Student: What surface does the binder cover on this target, the M penetrans family 1 protein from Flavobacteriales?

The target sequence is MRFFKYILPITAFLLIFSFVDHDFHTSTTKIELNSGSTSLNFTSKFVTADLEEGLGVSLQNEAEFKAAVERYLKSNFTVKINGVSKSYNFASVQTSPKATRLYFEIPNVGEIKSIEIRNAMLVNVFADQQNFMTFSINGKRDNFVSRKGNEVGKINL

The starting 82-residue minibinder is SEGKRRFDRALERFIERMARELSDEELAGFEESLAKFLFRLEVDVPPDDYELKSLMLRRFQEWIAVQVREYREAQARERRRQ

Folding the sequences together gives this model.
Amino acid sequence: MRFFKYILPITAFLLIFSFVDHDFHTSTTKIELNSGSTSLNFTSKFVTADLEEGLGVSLQNEAEFKAAVERYLKSNFTVKINGVSKSYNFASVQTSPKATRLYFEIPNVGEIKSIEIRNAMLVNVFADQQNFMTFSINGKRDNFVSRKGNEVGKINL
Amino acid sequence: SEGKRRFDRALERFIERMARELSDEELAGFEESLAKFLFRLEVDVPPDDYELKSLMLRRFQEWIAVQVREYREAQARERRRQ
Repeated sequence: MRFFKYILPITAFLLIFSFVDHDFHTSTTKIELNSGSTSLNFTSKFVTADLEEGLGVSLQNEAEFKAAVERYLKSNFTVKINGVSKSYNFASVQTSPKATRLYFEIPNVGEIKSIEIRNAMLVNVFADQQNFMTFSINGKRDNFVSRKGNEVGKINL
Repeated sequence: SEGKRRFDRALERFIERMARELSDEELAGFEESLAKFLFRLEVDVPPDDYELKSLMLRRFQEWIAVQVREYREAQARERRRQ
């Protein structure tokens, strides 16, 4: 009884003031336009458990999970090319217990002078969410990291 | 691969620095965070994309620095109250 009384307050203090109060939450998206192609390709990777928590849908309900992920992406990931908003085609979702991969594309993109992306994926779910974006556009490389309060990045080519 | 070796050296140097600078309590928290970070690298990053892994490592190092500073400030405030 006395031993447990001291353990509980110390544990609660450590949880509140522990070195790590928040996990380092991440996603990655690769944005690619290969030489000789007109399709701008997106590959996004997430920890499956992060999406399950953020969407409130278990991977055990795979059809519902995939549909929820697609709707969430469309609401939280937007693209402008040369200042013009573009719709993307959602090609597929590949799911596993550890990782969920999203494949989507913008066809027929012509010459790209700028790309602006709003990536707000999971930023309202996890305070420390950082969404890493890497660009490979006709051999030019760049990157941007979005987070809550700084969700829009623009790359000039 | 050169990218792999550079990433491995950067990660090793970071771990060695934390082992020197952190208290035992802080180091236990760091080790938990590090394990979670490495899991995220395996999930989020193509196996051979060491440019992205290195970028993520730099952001993780920055995040750790903030966590350590905030933890130490919180501990200092608690000691003053006692």

Tutor: Binder helices 2 and 3 cover strands bearing target T26, T28, V47 and F132, along with a loop carrying target F19, D23 and F24. All structures and binding effects here are computed predictions, not experimental measurements. Each trial edits the best design so far, the parent sequence.

Student: What does V43→L do in helix 2?

Tutor: It is predicted to be deleterious. Valine nestles against target V47 and A99, whereas leucine meets target K98 instead, and binder F39 and R40 lose some packing. The site may be too tight for a longer side chain.

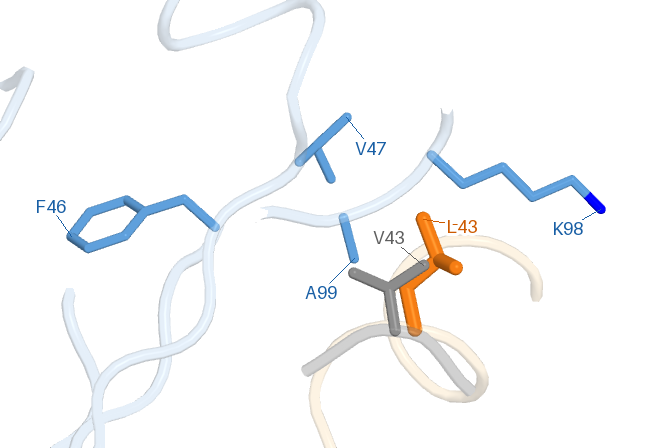
V43→L is shown with the old side chain gray, the new one orange, and target F46, V47, K98 and A99 blue. Here and below, any dashes link polar atoms that lie close in one sampled model; the text counts only contacts that most of the models share.

Student: How about F30→L, R40→I and R59→L together?

Tutor: They are expected to hurt badly, and no reliable pose emerges. In the parent sequence, R40 hydrogen-bonds to the target's F24 backbone and pairs with its D50, R59 bonds to target Q130, and F30 touches target F19. Hydrocarbon side chains cannot supply those polar bonds, though no single edit is isolated.

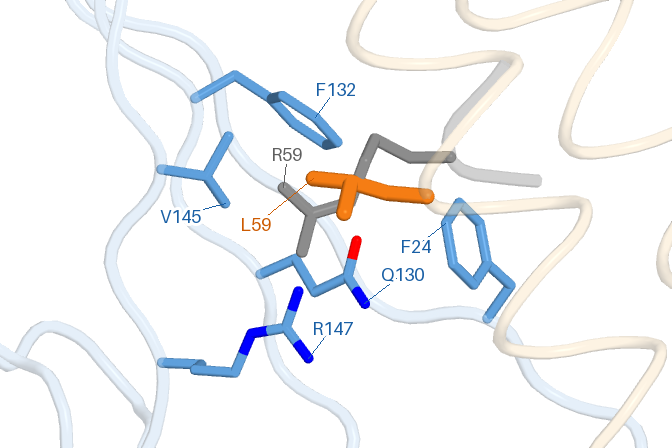
R59→L is shown near target Q130, F132, V145 and R147.

Student: And E78→M in helix 3?

Tutor: That is predicted to be neutral. Neither side chain makes lasting contact with the target.

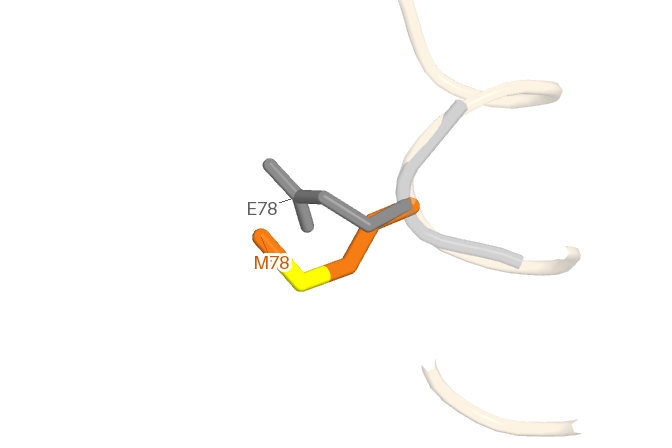
E78→M is overlaid in the variant's pose, with no target residue close enough to draw.

Student: What about E51→W, F60→M and V68→W?

Tutor: This variant is far less likely to bind, by the model. W51 lies against target T134, R141 and N143 but gives up the salt bridge to R141. M60 still meets target F24, while W68 loses valine's contact with target F19. Any of the three could contribute.

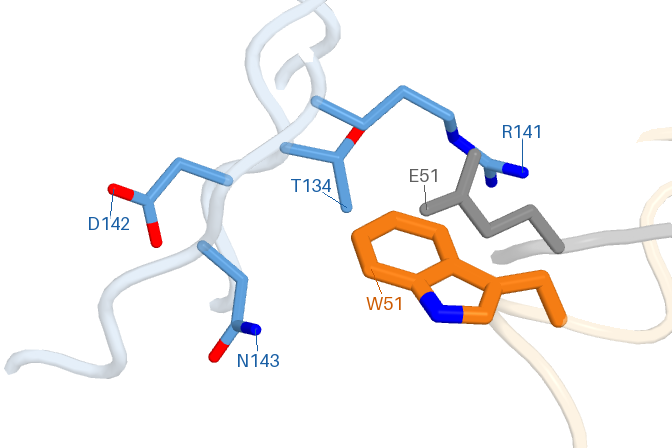
E51→W is shown beside target T134, R141 and N143.

Student: What follows from R40→Y, L52→E and Y71→K?

Tutor: The set is predicted to be strongly deleterious, leaving the binder's placement uncertain. Besides removing R40, it puts charges where L52 covers target T28, F132 and T134 and where Y71 meets target F17 and F19. Burying charge there is plausibly costly.

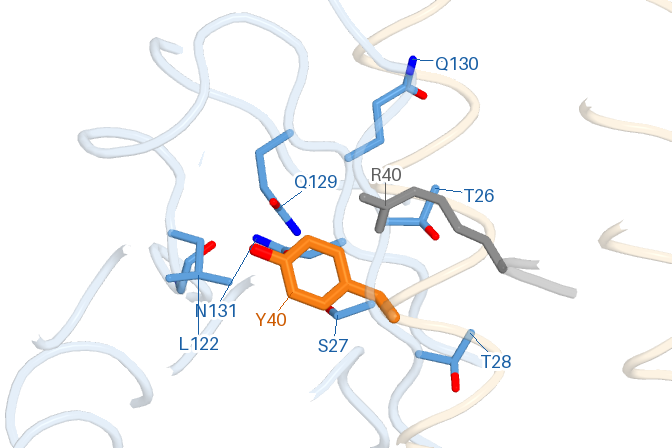
R40→Y is overlaid on the parent pose near target T26, S27 and Q130.

Student: And R40→Q, D44→K and F60→Q?

Tutor: These are expected to hurt greatly, with no dependable pose to inspect. Glutamine lacks R40's charge for target D50 and F60's ring for target F24, while lysine reverses the charge beside target T26. Their separate effects are unknown.

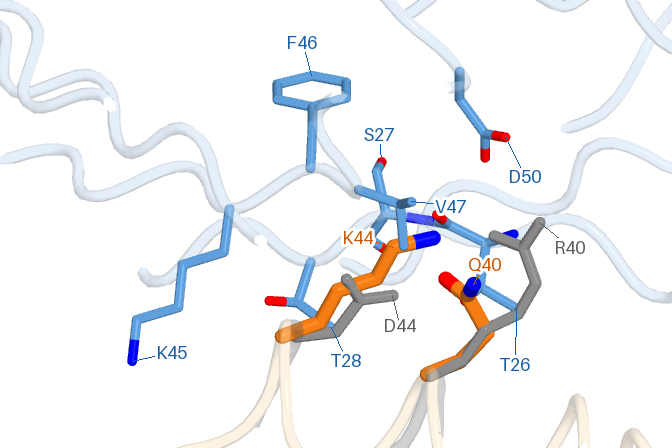
D44→K and R40→Q are overlaid on the parent pose near target T26, K45 and D50.

Student: How do R40→Y, R59→I and I64→T fare?

Tutor: By the model, binding becomes much less likely. The binder shifts, and none of the new residues holds a contact. I64 only grazes target F19, so losing the arginines' polar bonds seems the likelier cause.

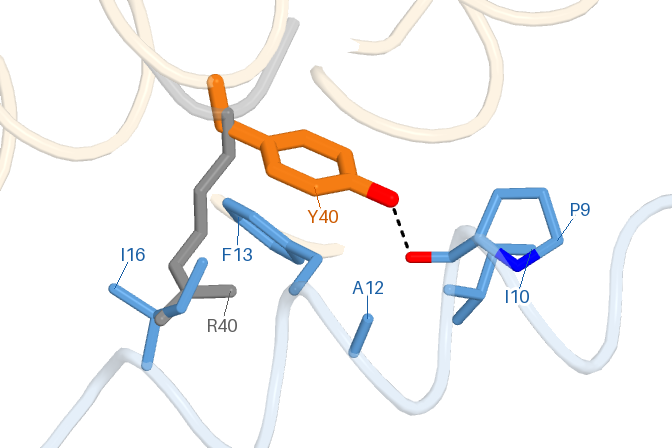
R40→Y is overlaid in the variant's pose near target I10, F13 and I16.

Student: What of S33→Y, D44→Y and D49→W?

Tutor: Together they are predicted to be highly deleterious, and the pose is unresolved. Large rings replace small polar residues near target F19, T26 and K30, respectively. Crowding or the loss of two negative charges could be responsible.

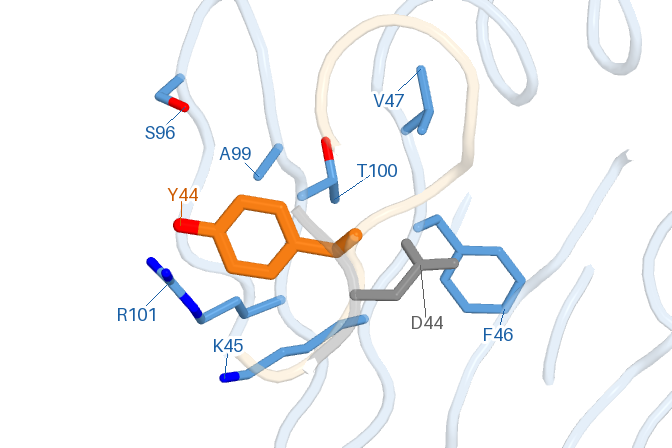
D44→Y is overlaid on the parent pose near target K45, V47 and R101.

Student: What happens with V43→F?

Tutor: It is expected to hurt. Valine's packing against target V47 and A99 gives way to a backbone hydrogen bond with target K45 as the binder moves. New salt bridges form, but binder K36, F39 and R40 lose packing. As with leucine, bulk seems unwelcome.

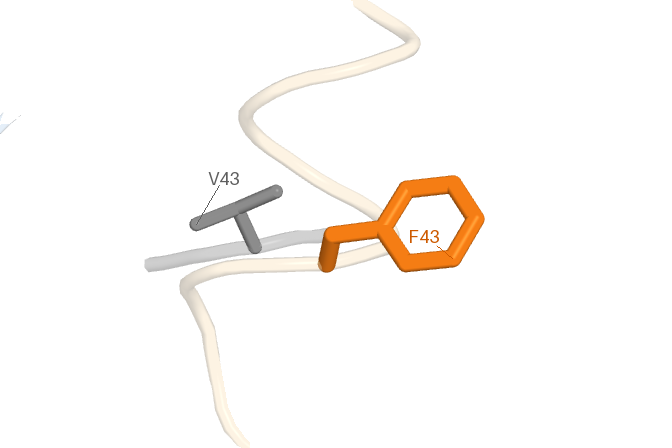
V43→F is overlaid in the variant's pose, with no target residue close enough to draw.

Student: And R59→H, Y71→F and R81→G, all in helix 3?

Tutor: They are predicted to be beneficial, and all three enter the parent sequence. H59 keeps the contacts with target Q130, F132 and V145, and hydrogen-bonds to target R147, where arginine brings two positive charges together. F71 meets target S18 and F19 instead of F17 and F19, and position 81 stays off the interface. Relief of repulsion is a reasonable explanation, but H59 is not tested alone.

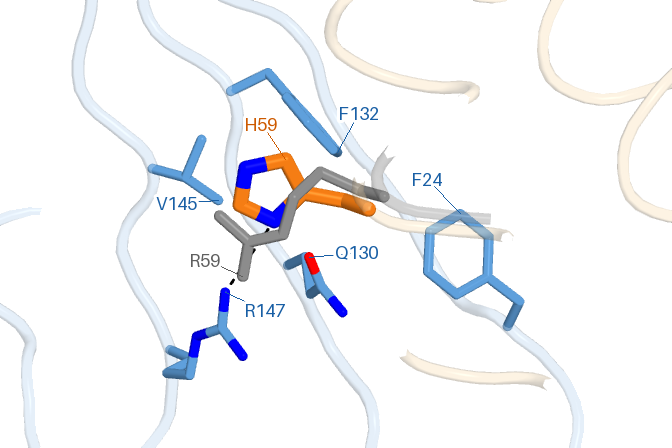
R59→H is shown among target Q130, F132, V145 and R147.

Student: What does F71→M do?

Tutor: The edit is predicted to be neutral. Methionine lets go of target S18 but keeps F19, suggesting that a ring is optional here.

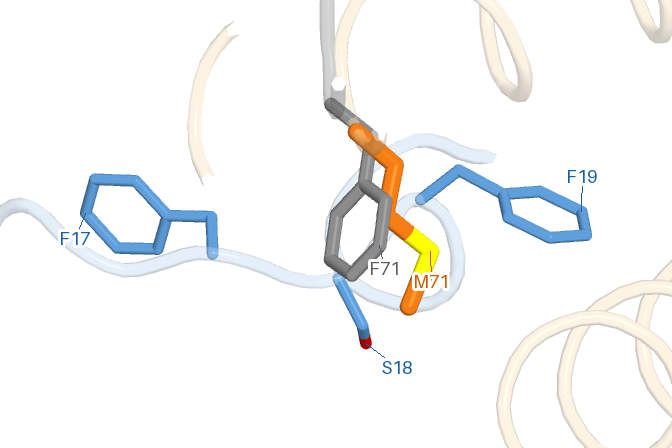
F71→M is shown beside target F17, S18 and F19.

Student: How about E26→Y in helix 2?

Tutor: Binding is less likely, by the model. Tyrosine rests on target F19, which glutamate only brushes, but binder F71 loses its own contact with F19. The two rings may compete for one partner.

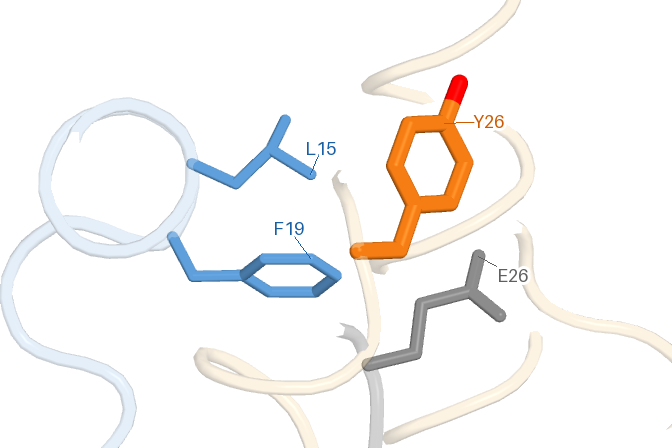
E26→Y is shown near target L15 and F19.

Student: And F30→I, F60→L and F71→Y?

Tutor: This combination is expected to hurt severely. I30 sits closer to target F19 and L60 still meets target F24, while Y71 only skims target F17 and S18. Losing the ring at 60 may matter, but the contacts do not readily explain so large an effect.

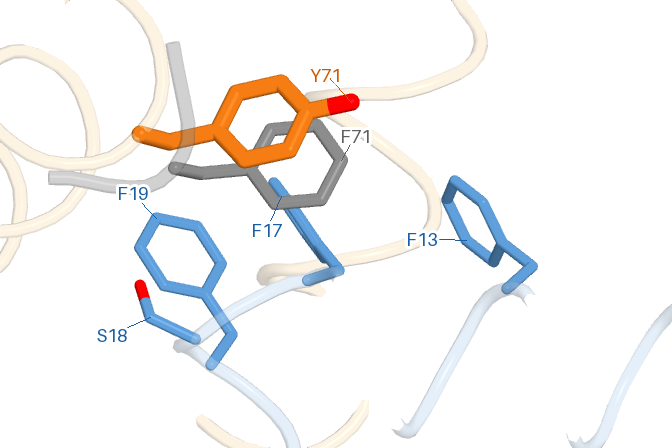
F71→Y is shown near target F17, S18 and F19.

Student: What about E25→Q, F39→R and D44→S in helix 2?

Tutor: They are expected to make little difference. Q25 settles against target F17, while R39 loses phenylalanine's contacts with target V47 and K98. S44 drops the hydrogen bond to target T26 but keeps its backbone bond to T28. Gains might mask losses.

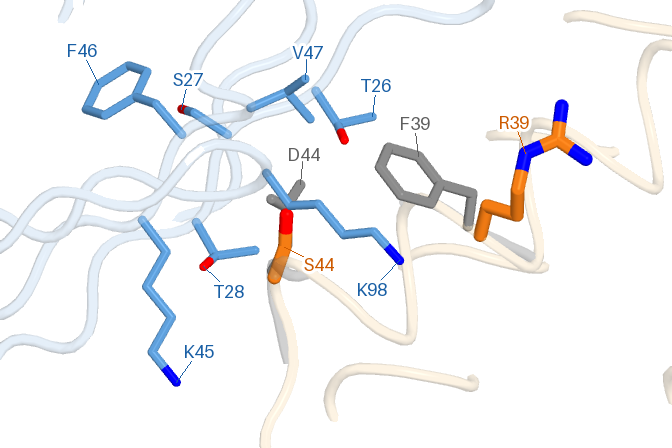
D44→S and F39→R are shown with target T26, T28, V47 and K98.

Student: And D44→A alone?

Tutor: It is predicted to be neutral. Alanine also loses the bond to target T26 and keeps the backbone bond to T28, so aspartate's side chain apparently adds little.

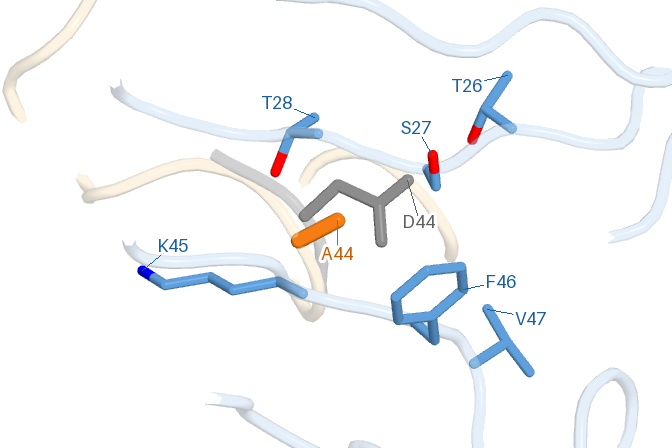
D44→A is shown beside target T26, T28 and K45.

Student: What does D49→A do in the loop between helices 2 and 3?

Tutor: That edit is predicted to be strongly deleterious, and no trustworthy pose remains. In the current parent sequence, D49 forms a salt bridge with target K30. Alanine cannot, which suggests the pair matters, although aspartate might also shape the loop.

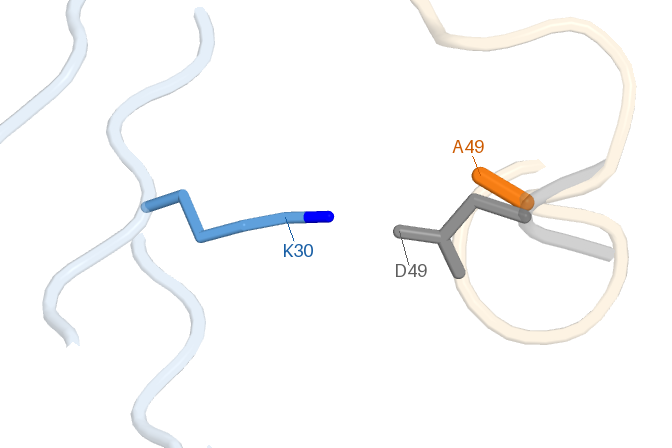
D49→A is overlaid on the parent pose beside target K30.

Student: How does D44→E fare?

Tutor: It is expected to help, and joins the parent sequence. Glutamate retains the hydrogen bonds to target T26 and T28 and extends its packing from T28 to T26, S27 and K45. Its extra methylene probably reaches surface that aspartate, serine and alanine cover less well.

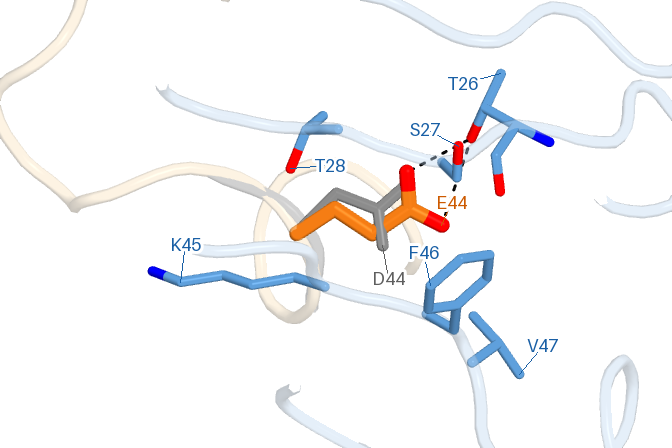
D44→E is shown with target T26, S27, T28 and K45.

Student: What about V43→T?

Tutor: By the model, it is about as likely to bind, so valine stays. Threonine keeps target V47 and A99 and adds K98. It shares valine's small, branched shape, which may be why it is tolerated where leucine and phenylalanine are not.

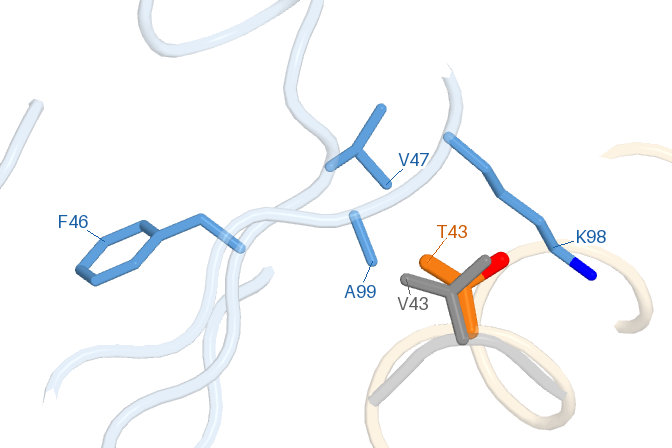
V43→T is shown near target V47, K98 and A99.

Student: And F71→M with E44 present?

Tutor: Again it is predicted to be neutral, and F71 stays. Methionine holds target F19 without S18, and binder Q67 loses its hydrogen bond to target H22 at no evident cost.

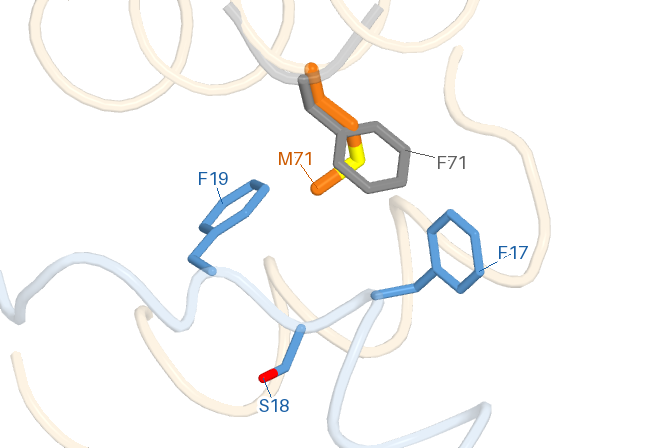
F71→M is shown with target F17, S18 and F19.

Student: Which design is best overall?

Tutor: The one carrying D44→E, R59→H, Y71→F and R81→G. By the model, it is far more likely to bind than the start, and its interface is confidently predicted.

Its sequence is SEGKRRFDRALERFIERMARELSDEELAGFEESLAKFLFRLEVEVPPDDYELKSLMLRHFQEWIAVQVREFREAQARERRGQ

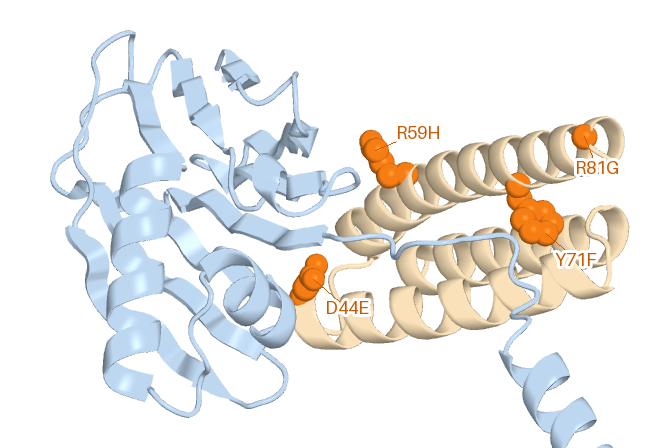
The final complex shows the target in pale blue and the binder in pale orange, with side chains changed from the start as orange spheres.

Student: So what does this target want from a binder?

Tutor: The predictions favor a hydrophobic center, with binder L52, L55 and M56 over target F132, and binder F37, F60 and W63 around target F24. Charged partners surround it: binder K36, R40, D49 and E51 pair with target D23, D50, K30 and R141, respectively.

Single edits support aspartate at binder position 49, glutamate at 44, a small branched residue at 43, and either phenylalanine or methionine at 71. The case for histidine at 59, and for keeping R40, L52 and F60, rests on combined edits. The predictions argue against bulk at 43, tyrosine at 26 competing for target F19, and removing the acid that faces target K30.